# A nanobody on the acidic face of an anti-sigma factor antagonist

The surface this nanobody covered was rich in glutamate: one side of a helix and the loops beside it, on an anti-sigma factor antagonist from a Leptospiraceae bacterium.

The target: MSSDFNEEAEILSVVIQSGELLAIRLNEDLKMENAPEFFEGFQQALEDTHSTVVVDFSRIRFVDSSGVGILLKCAHSIRNRGGRFRILGLSRALLSVFKLAGLLKIFEVMENEQAQKEYPALFE

The starting nanobody: QVQLVESGGGLVQPGRSLRLSCAASGYTKPFLRMAWYRQAPGKQRELVASIRLYGRTYYADSVKGRFTISRDNGKNTVYLQMNSLKPEDTAVYYCNVMAGQYWGQGTQVTVSS

Positions are numbered sequentially along each chain, without an antibody numbering scheme. At the outset, the binder's CDR1 lay along the target's helix near G41 and Q44 and reached over to the loop carrying E7 to E10. CDR2 spanned that loop and the helix around P36 to E40, while CDR3 sat beside target E10.

Every structure and binding outcome here was computed, and none was measured. Each step made substitutions in the best design so far and was compared with it.

## 1. A99→V

We began in CDR3, where A99→V enlarged an alanine that only grazed target E10. Predicted affinity fell sharply, and the variant could not be placed reliably on the target. Valine branches close to the backbone, so crowding is plausible, but there were no dependable contacts to confirm it.

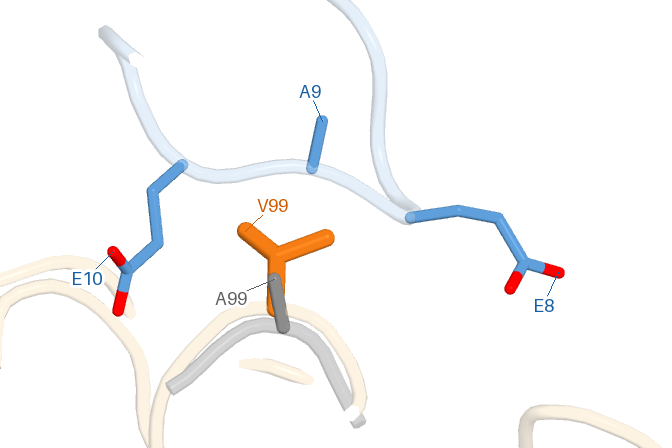
A99→V near target E8, A9 and E10, with the variant laid onto the earlier pose; in close-ups the old side chain is gray, the new one orange and target residues blue. Here and below, any dashes link polar atoms that lie close in one sampled model; only those that persist from model to model count as bonds in the text.

## 2. R52→Y

R52→Y replaced a well-connected CDR2 arginine. It formed salt bridges with target E28 and E37, hydrogen-bonded to the backbone of N6 and A9, and lay against F5 and E10. Computed binding went down steeply, and no trustworthy pose emerged. Removing a positive charge from between glutamates probably cost the binder an anchor.

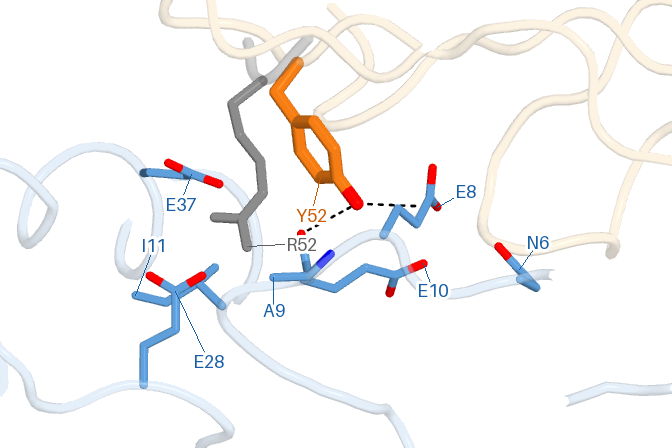
R52→Y among target N6, A9, E10, E28 and E37.

## 3. M98→K

Back in CDR3, M98→K changed a methionine in faint contact with target E10. Predicted affinity was higher, and this became the best design so far. The lysine's contact with E10 was just as faint, though binder L32 gained contact with target E40. With no salt bridge to point to, the likeliest explanation is general attraction to an acidic surface.

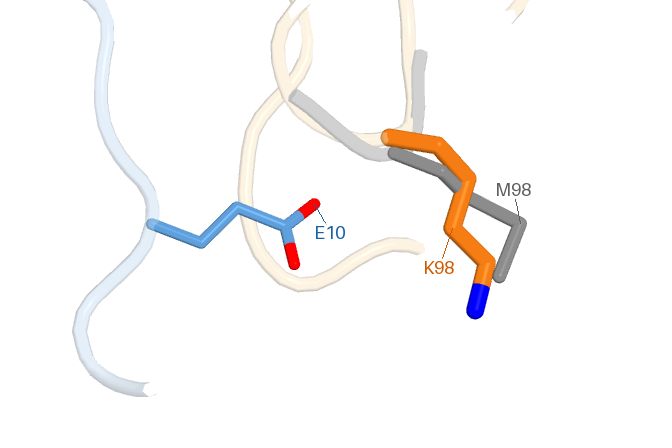
M98→K beside target E10.

## 4. L32→R/Y54→R

L32→R/Y54→R added arginines to CDR1 and CDR2. The leucine had rested on target E10, E40 and G41, and the tyrosine on P36 and E37. The pair was expected to hurt badly.

The binder took a different pose, with R32 bridging to target E28 and hydrogen-bonding to the backbone of E8 and E10, and R54 against N6. Both positions had left the helix, suggesting that extra charge could not replace shape fit, though neither substitution can be blamed alone.

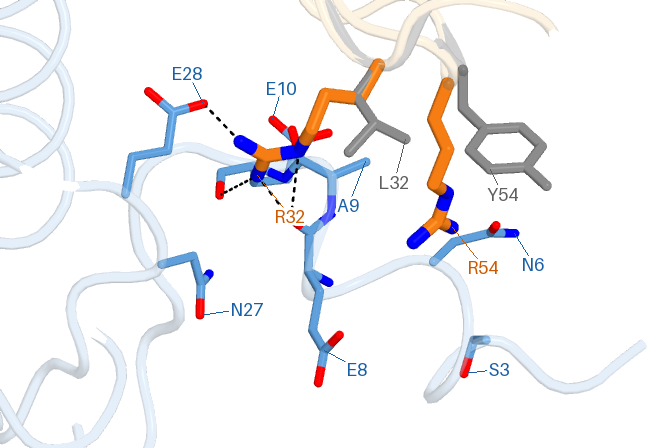
L32→R/Y54→R near target N6, E8, E10 and E28, with the old binder laid onto the new pose.

## 5. R33→S

In CDR1, R33→S shortened an arginine that hydrogen-bonded to the backbone of target E7 and lay along E8 and E10. Predicted affinity fell. Serine reached only E10, and the pose shifted. Despite new contacts from binder A99, framework residues Y37 and L47 lost hold of target E8 and E7. The long arginine apparently helped keep that loop seated.

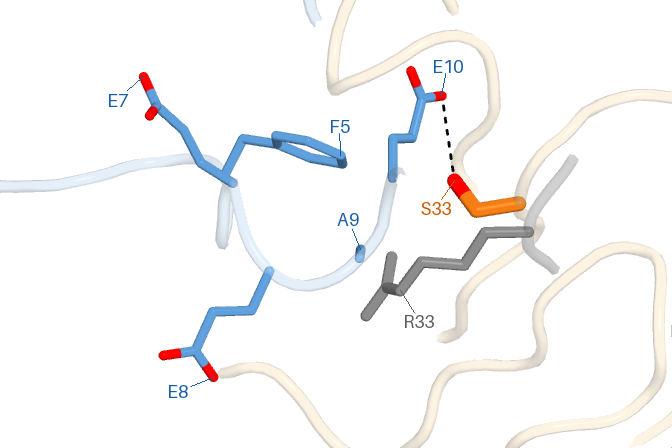
R33→S facing target E7, E8 and E10.

## 6. K29→Y

K29→Y put an aromatic ring in CDR1 where lysine leaned against target Q44. Computed binding hardly moved, so K29 stayed. Tyrosine made the same contact, which suggests that this position did not depend on its charge.

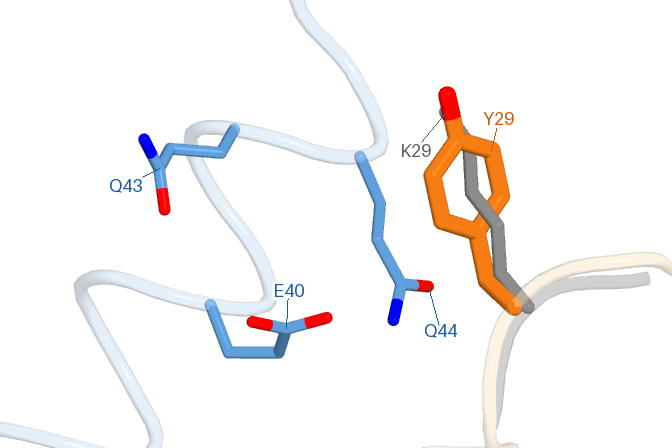
K29→Y near target E40, Q43 and Q44.

## 7. R33→V/K98→R

R33→V/K98→R changed both the arginine holding target E7, E8 and E10 and the lysine just brushing E10. Predicted affinity was much lower.

In a shifted pose, V33 touched target F5 and E10, while R98 found no lasting partner. The framework again lost its contacts with E7 and E8. That echo of step 5 points toward the loss of R33, although K98→R may have contributed.

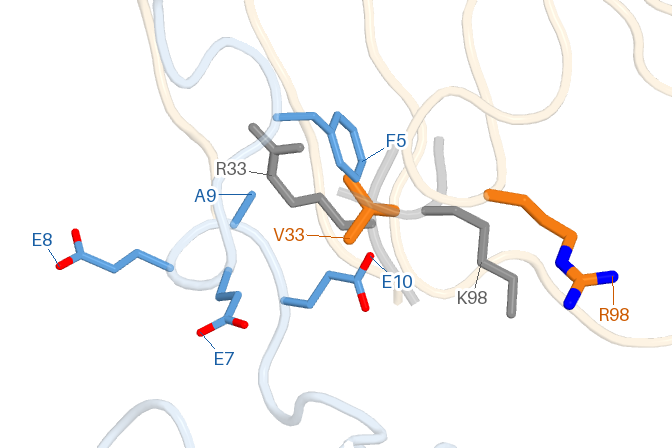
R33→V/K98→R near target F5, E7, E8 and E10.

## 8. R56→K

R56→K kept the charge of a CDR2 residue that, in the best design so far, formed a salt bridge with target E28. Predicted affinity was essentially unchanged, and R56 was retained. Lysine lay against target F5 instead, and binder R52 gained contact with E10. That particular salt bridge therefore seemed replaceable.

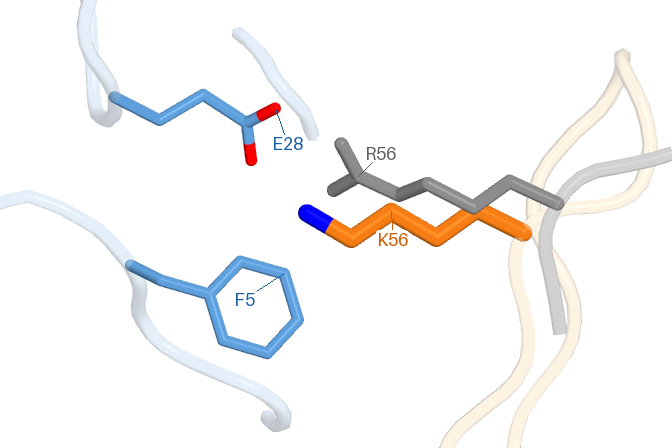
R56→K beside target F5 and E28.

## 9. L32→Y

L32→Y altered only the leucine that sat against target E10, E40 and G41. Computed binding went down.

Tyrosine hydrogen-bonded to the backbone of target I11 and met E37, G41 and Q44. But the pose shifted: new salt bridges formed, while binder Y27 and K29 lost their contacts with Q44 and R33 lost its bond to E7. The ring probably needed more room than the original pose offered.

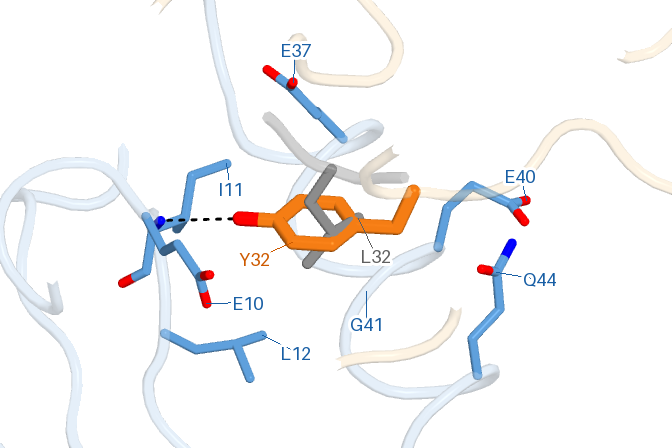
L32→Y among target E10, I11, E37, E40, G41 and Q44.

## 10. L53→Y/Y58→V

In CDR2, L53→Y/Y58→V replaced a leucine touching target E40 and a tyrosine resting on E7. Predicted affinity dropped a long way. Neither new residue held a steady contact, and as the pose shifted, binder R33 and Y37 lost their hydrogen bonds to the target loop. Valine may have been too short to support E7, but its effect was not isolated.

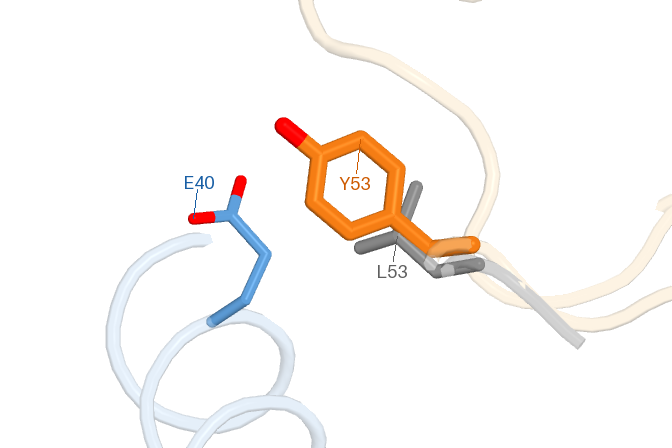
L53→Y from the L53→Y/Y58→V pair, beside target E40.

## 11. L32→F

L32→F tried a ring without a hydroxyl in place of the leucine contacting target E10, E40 and G41. This was expected to hurt severely, and the binder's placement became uncertain. Together with the tyrosine result, it suggests that the space beside G41 suited leucine better than a rigid aromatic group.

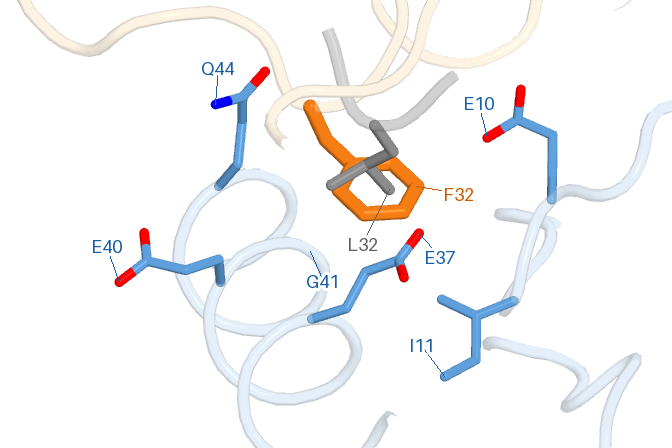
L32→F near target E10, E37, E40 and G41.

## 12. P30→V

P30→V replaced a CDR1 proline whose backbone hydrogen-bonded to target Q44. Predicted affinity rose, and V30 joined K98 in the best design so far.

Valine preserved the bond and added contact with target E40. Binder L32 now reached E37, and A99 settled against A9 and made a backbone hydrogen bond to E10, though R33 lost touch with E10. The gain may have come from a small reseating of the whole interface.

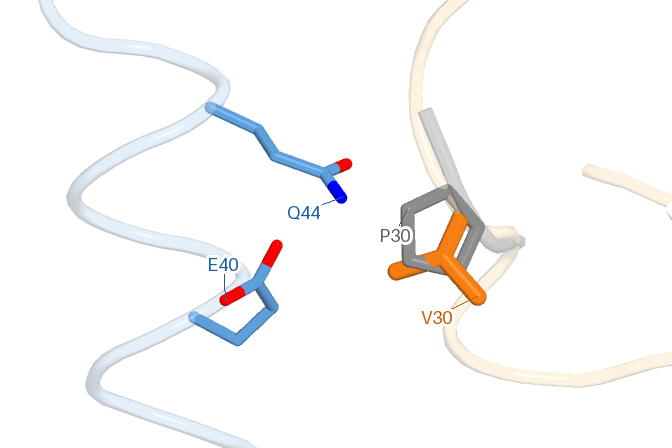
P30→V beside target E40 and Q44.

## 13. L53→Y

L53→Y, now on its own, enlarged the CDR2 leucine lying against target E40. Computed binding went down. Tyrosine still touched E40, and the contacts offered no explanation for the loss.

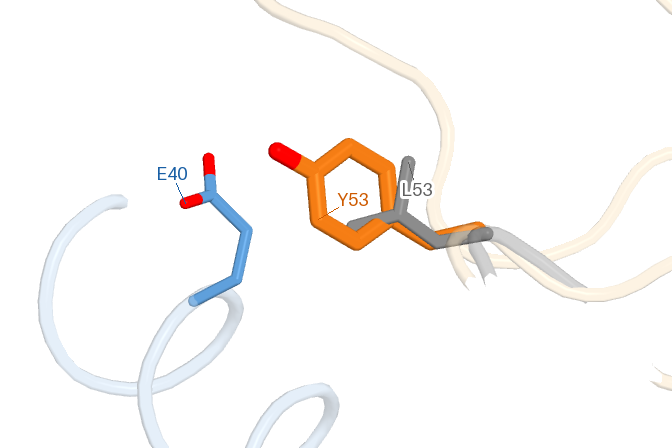
L53→Y next to target E40.

## 14. L53→Y/A99→V

L53→Y/A99→V changed that same leucine at target E40, along with the alanine now nestled against A9 and E10 and bonded through its backbone to E10. Predicted affinity was far lower.

Y53 kept E40, and V99 touched E8, A9 and E10, but the backbone bond was gone. Binder L32 and Y54 also lost target E37. Since the drop exceeded that of L53→Y alone, valine appeared to add a penalty.

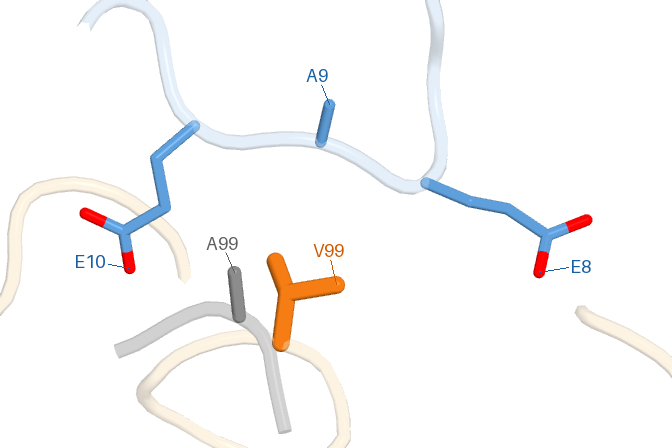
A99→V from the L53→Y/A99→V pair, against target E8, A9 and E10.

## 15. A99→V

A99→V alone changed the alanine that touched target A9 and hydrogen-bonded to E10. Predicted affinity fell, less drastically than in step 1. Valine kept both neighbours but again lost the hydrogen bond, and binder L32 lost target E37. A larger side chain probably held the CDR3 backbone too far from the target loop.

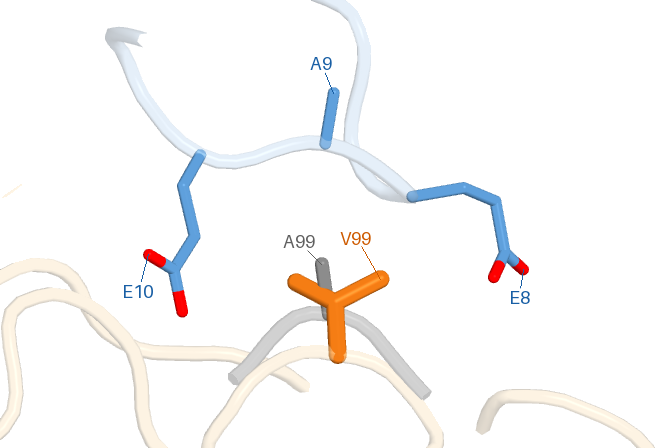
A99→V alongside target E8, A9 and E10.

## 16. R52→Y

R52→Y returned in the current design, where the arginine bridged to target E28 and E37 and bonded to the backbone of A9. The substitution was expected to hurt, though less than in step 2.

Tyrosine lay against F5 and E37 and hydrogen-bonded to the backbone of N6 and A9. Binder R56 picked up a salt bridge to E37, but A99 lost its bond to E10. Neutral contacts apparently could not fully replace the arginine's charge pairing.

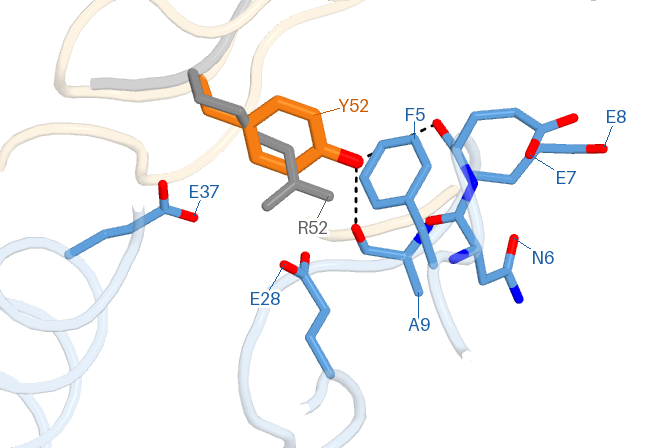
R52→Y among target F5, N6, A9, E28 and E37.

## 17. L53→Y/Y54→P

L53→Y/Y54→P changed neighbours in CDR2: the leucine on target E40 and the tyrosine on P36 and E37. Computed binding went up, and both substitutions entered the best design so far.

Y53 kept E40, while P54 touched only P36. Binder R52 gained a hydrogen bond to the backbone of target E7, and R56 a salt bridge to E37, which L32 no longer touched. Because L53→Y alone had lowered predicted affinity, the proline mattered, either by itself or with the tyrosine. It may have shaped the turn to position the arginines better.

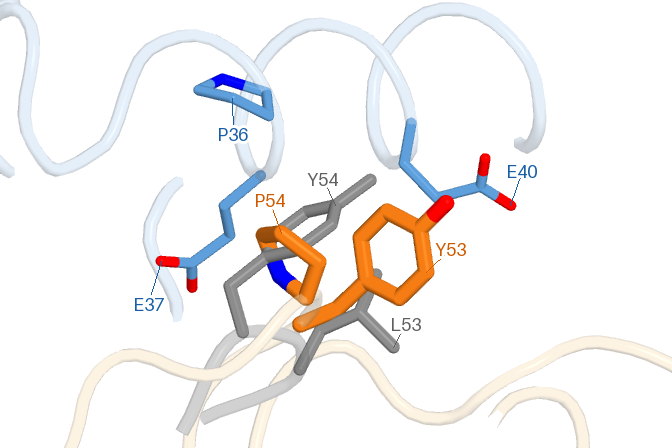
L53→Y/Y54→P against target P36, E37 and E40.

## 18. V30→P

V30→P restored the original proline where valine touched target E40 and bonded through its backbone to Q44. Predicted affinity stayed about level, so V30 remained. Proline made both contacts, and binder L32 regained target E37. Valine's earlier advantage thus seemed to depend on the surrounding design.

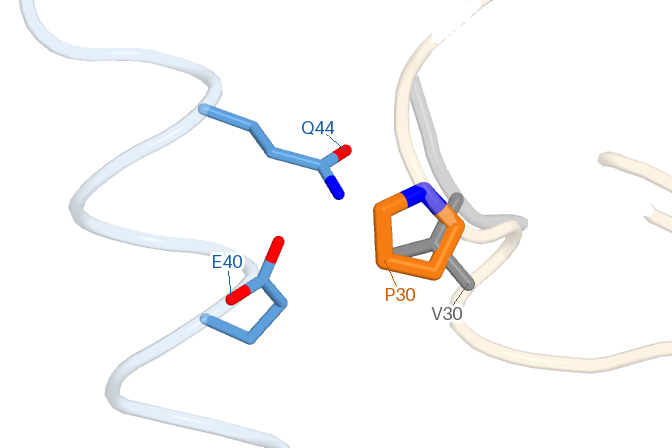
V30→P near target E40 and Q44.

## 19. R56→P/A99→L

R56→P/A99→L replaced the arginine bridging to target E28 and E37 and the alanine fitted against A9 and E10. Computed binding plunged, leaving no credible pose. Lost charge, a constrained CDR2 backbone or crowding at position 99 could each have contributed, and the pair could not separate them.

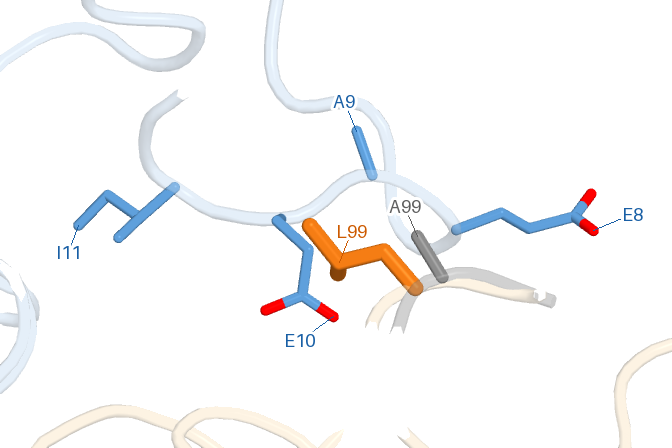
A99→L from the R56→P/A99→L pair, near target E8, A9, E10 and I11, with the variant laid onto the earlier pose.

## What this target wants

The best design overall came from step 17 and carried P30→V/L53→Y/Y54→P/M98→K. Its predicted affinity was far higher than the starting design's, and its interface was modelled with confidence.

Its sequence: QVQLVESGGGLVQPGRSLRLSCAASGYTKVFLRMAWYRQAPGKQRELVASIRYPGRTYYADSVKGRFTISRDNGKNTVYLQMNSLKPEDTAVYYCNVKAGQYWGQGTQVTVSS

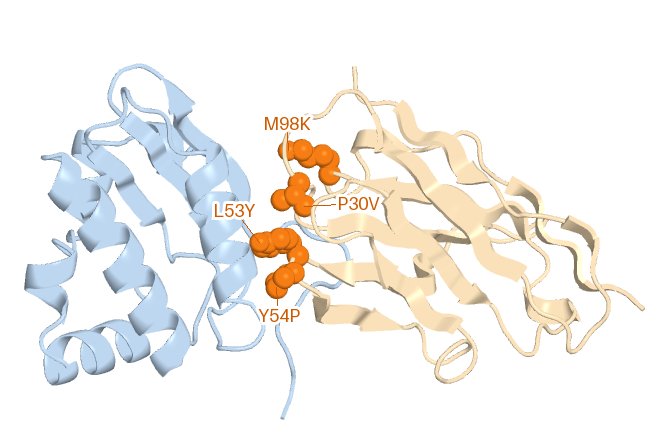
The whole final complex, with the target pale blue, the binder pale orange and side chains that differ from the start as orange spheres.

The predictions favored positive charge in particular places. Binder R52 paired with target E37 and hydrogen-bonded to the loop backbone, while R33 held E7 and E8, supported by Y37, L47 and Y58. Position 56 accepted arginine or lysine when tested, and lysine was preferred to methionine at 98 despite little direct contact.

Elsewhere they favored a close fit: leucine at binder position 32 against target E40 and G41, and a small alanine at 99, whose backbone could reach E10. Tyrosine at 53 was favored only alongside proline at 54, facing target E40 and P36. Near Q44 there was more freedom, with lysine or tyrosine at 29 and, in the final design, valine or proline at 30.

The predictions argued against aromatic rings at 32, extra bulk at 99, giving up the arginines at 33 or 52, and putting arginines at both 32 and 54. Even on this acidic surface, they favored added charge only where it left the fit intact.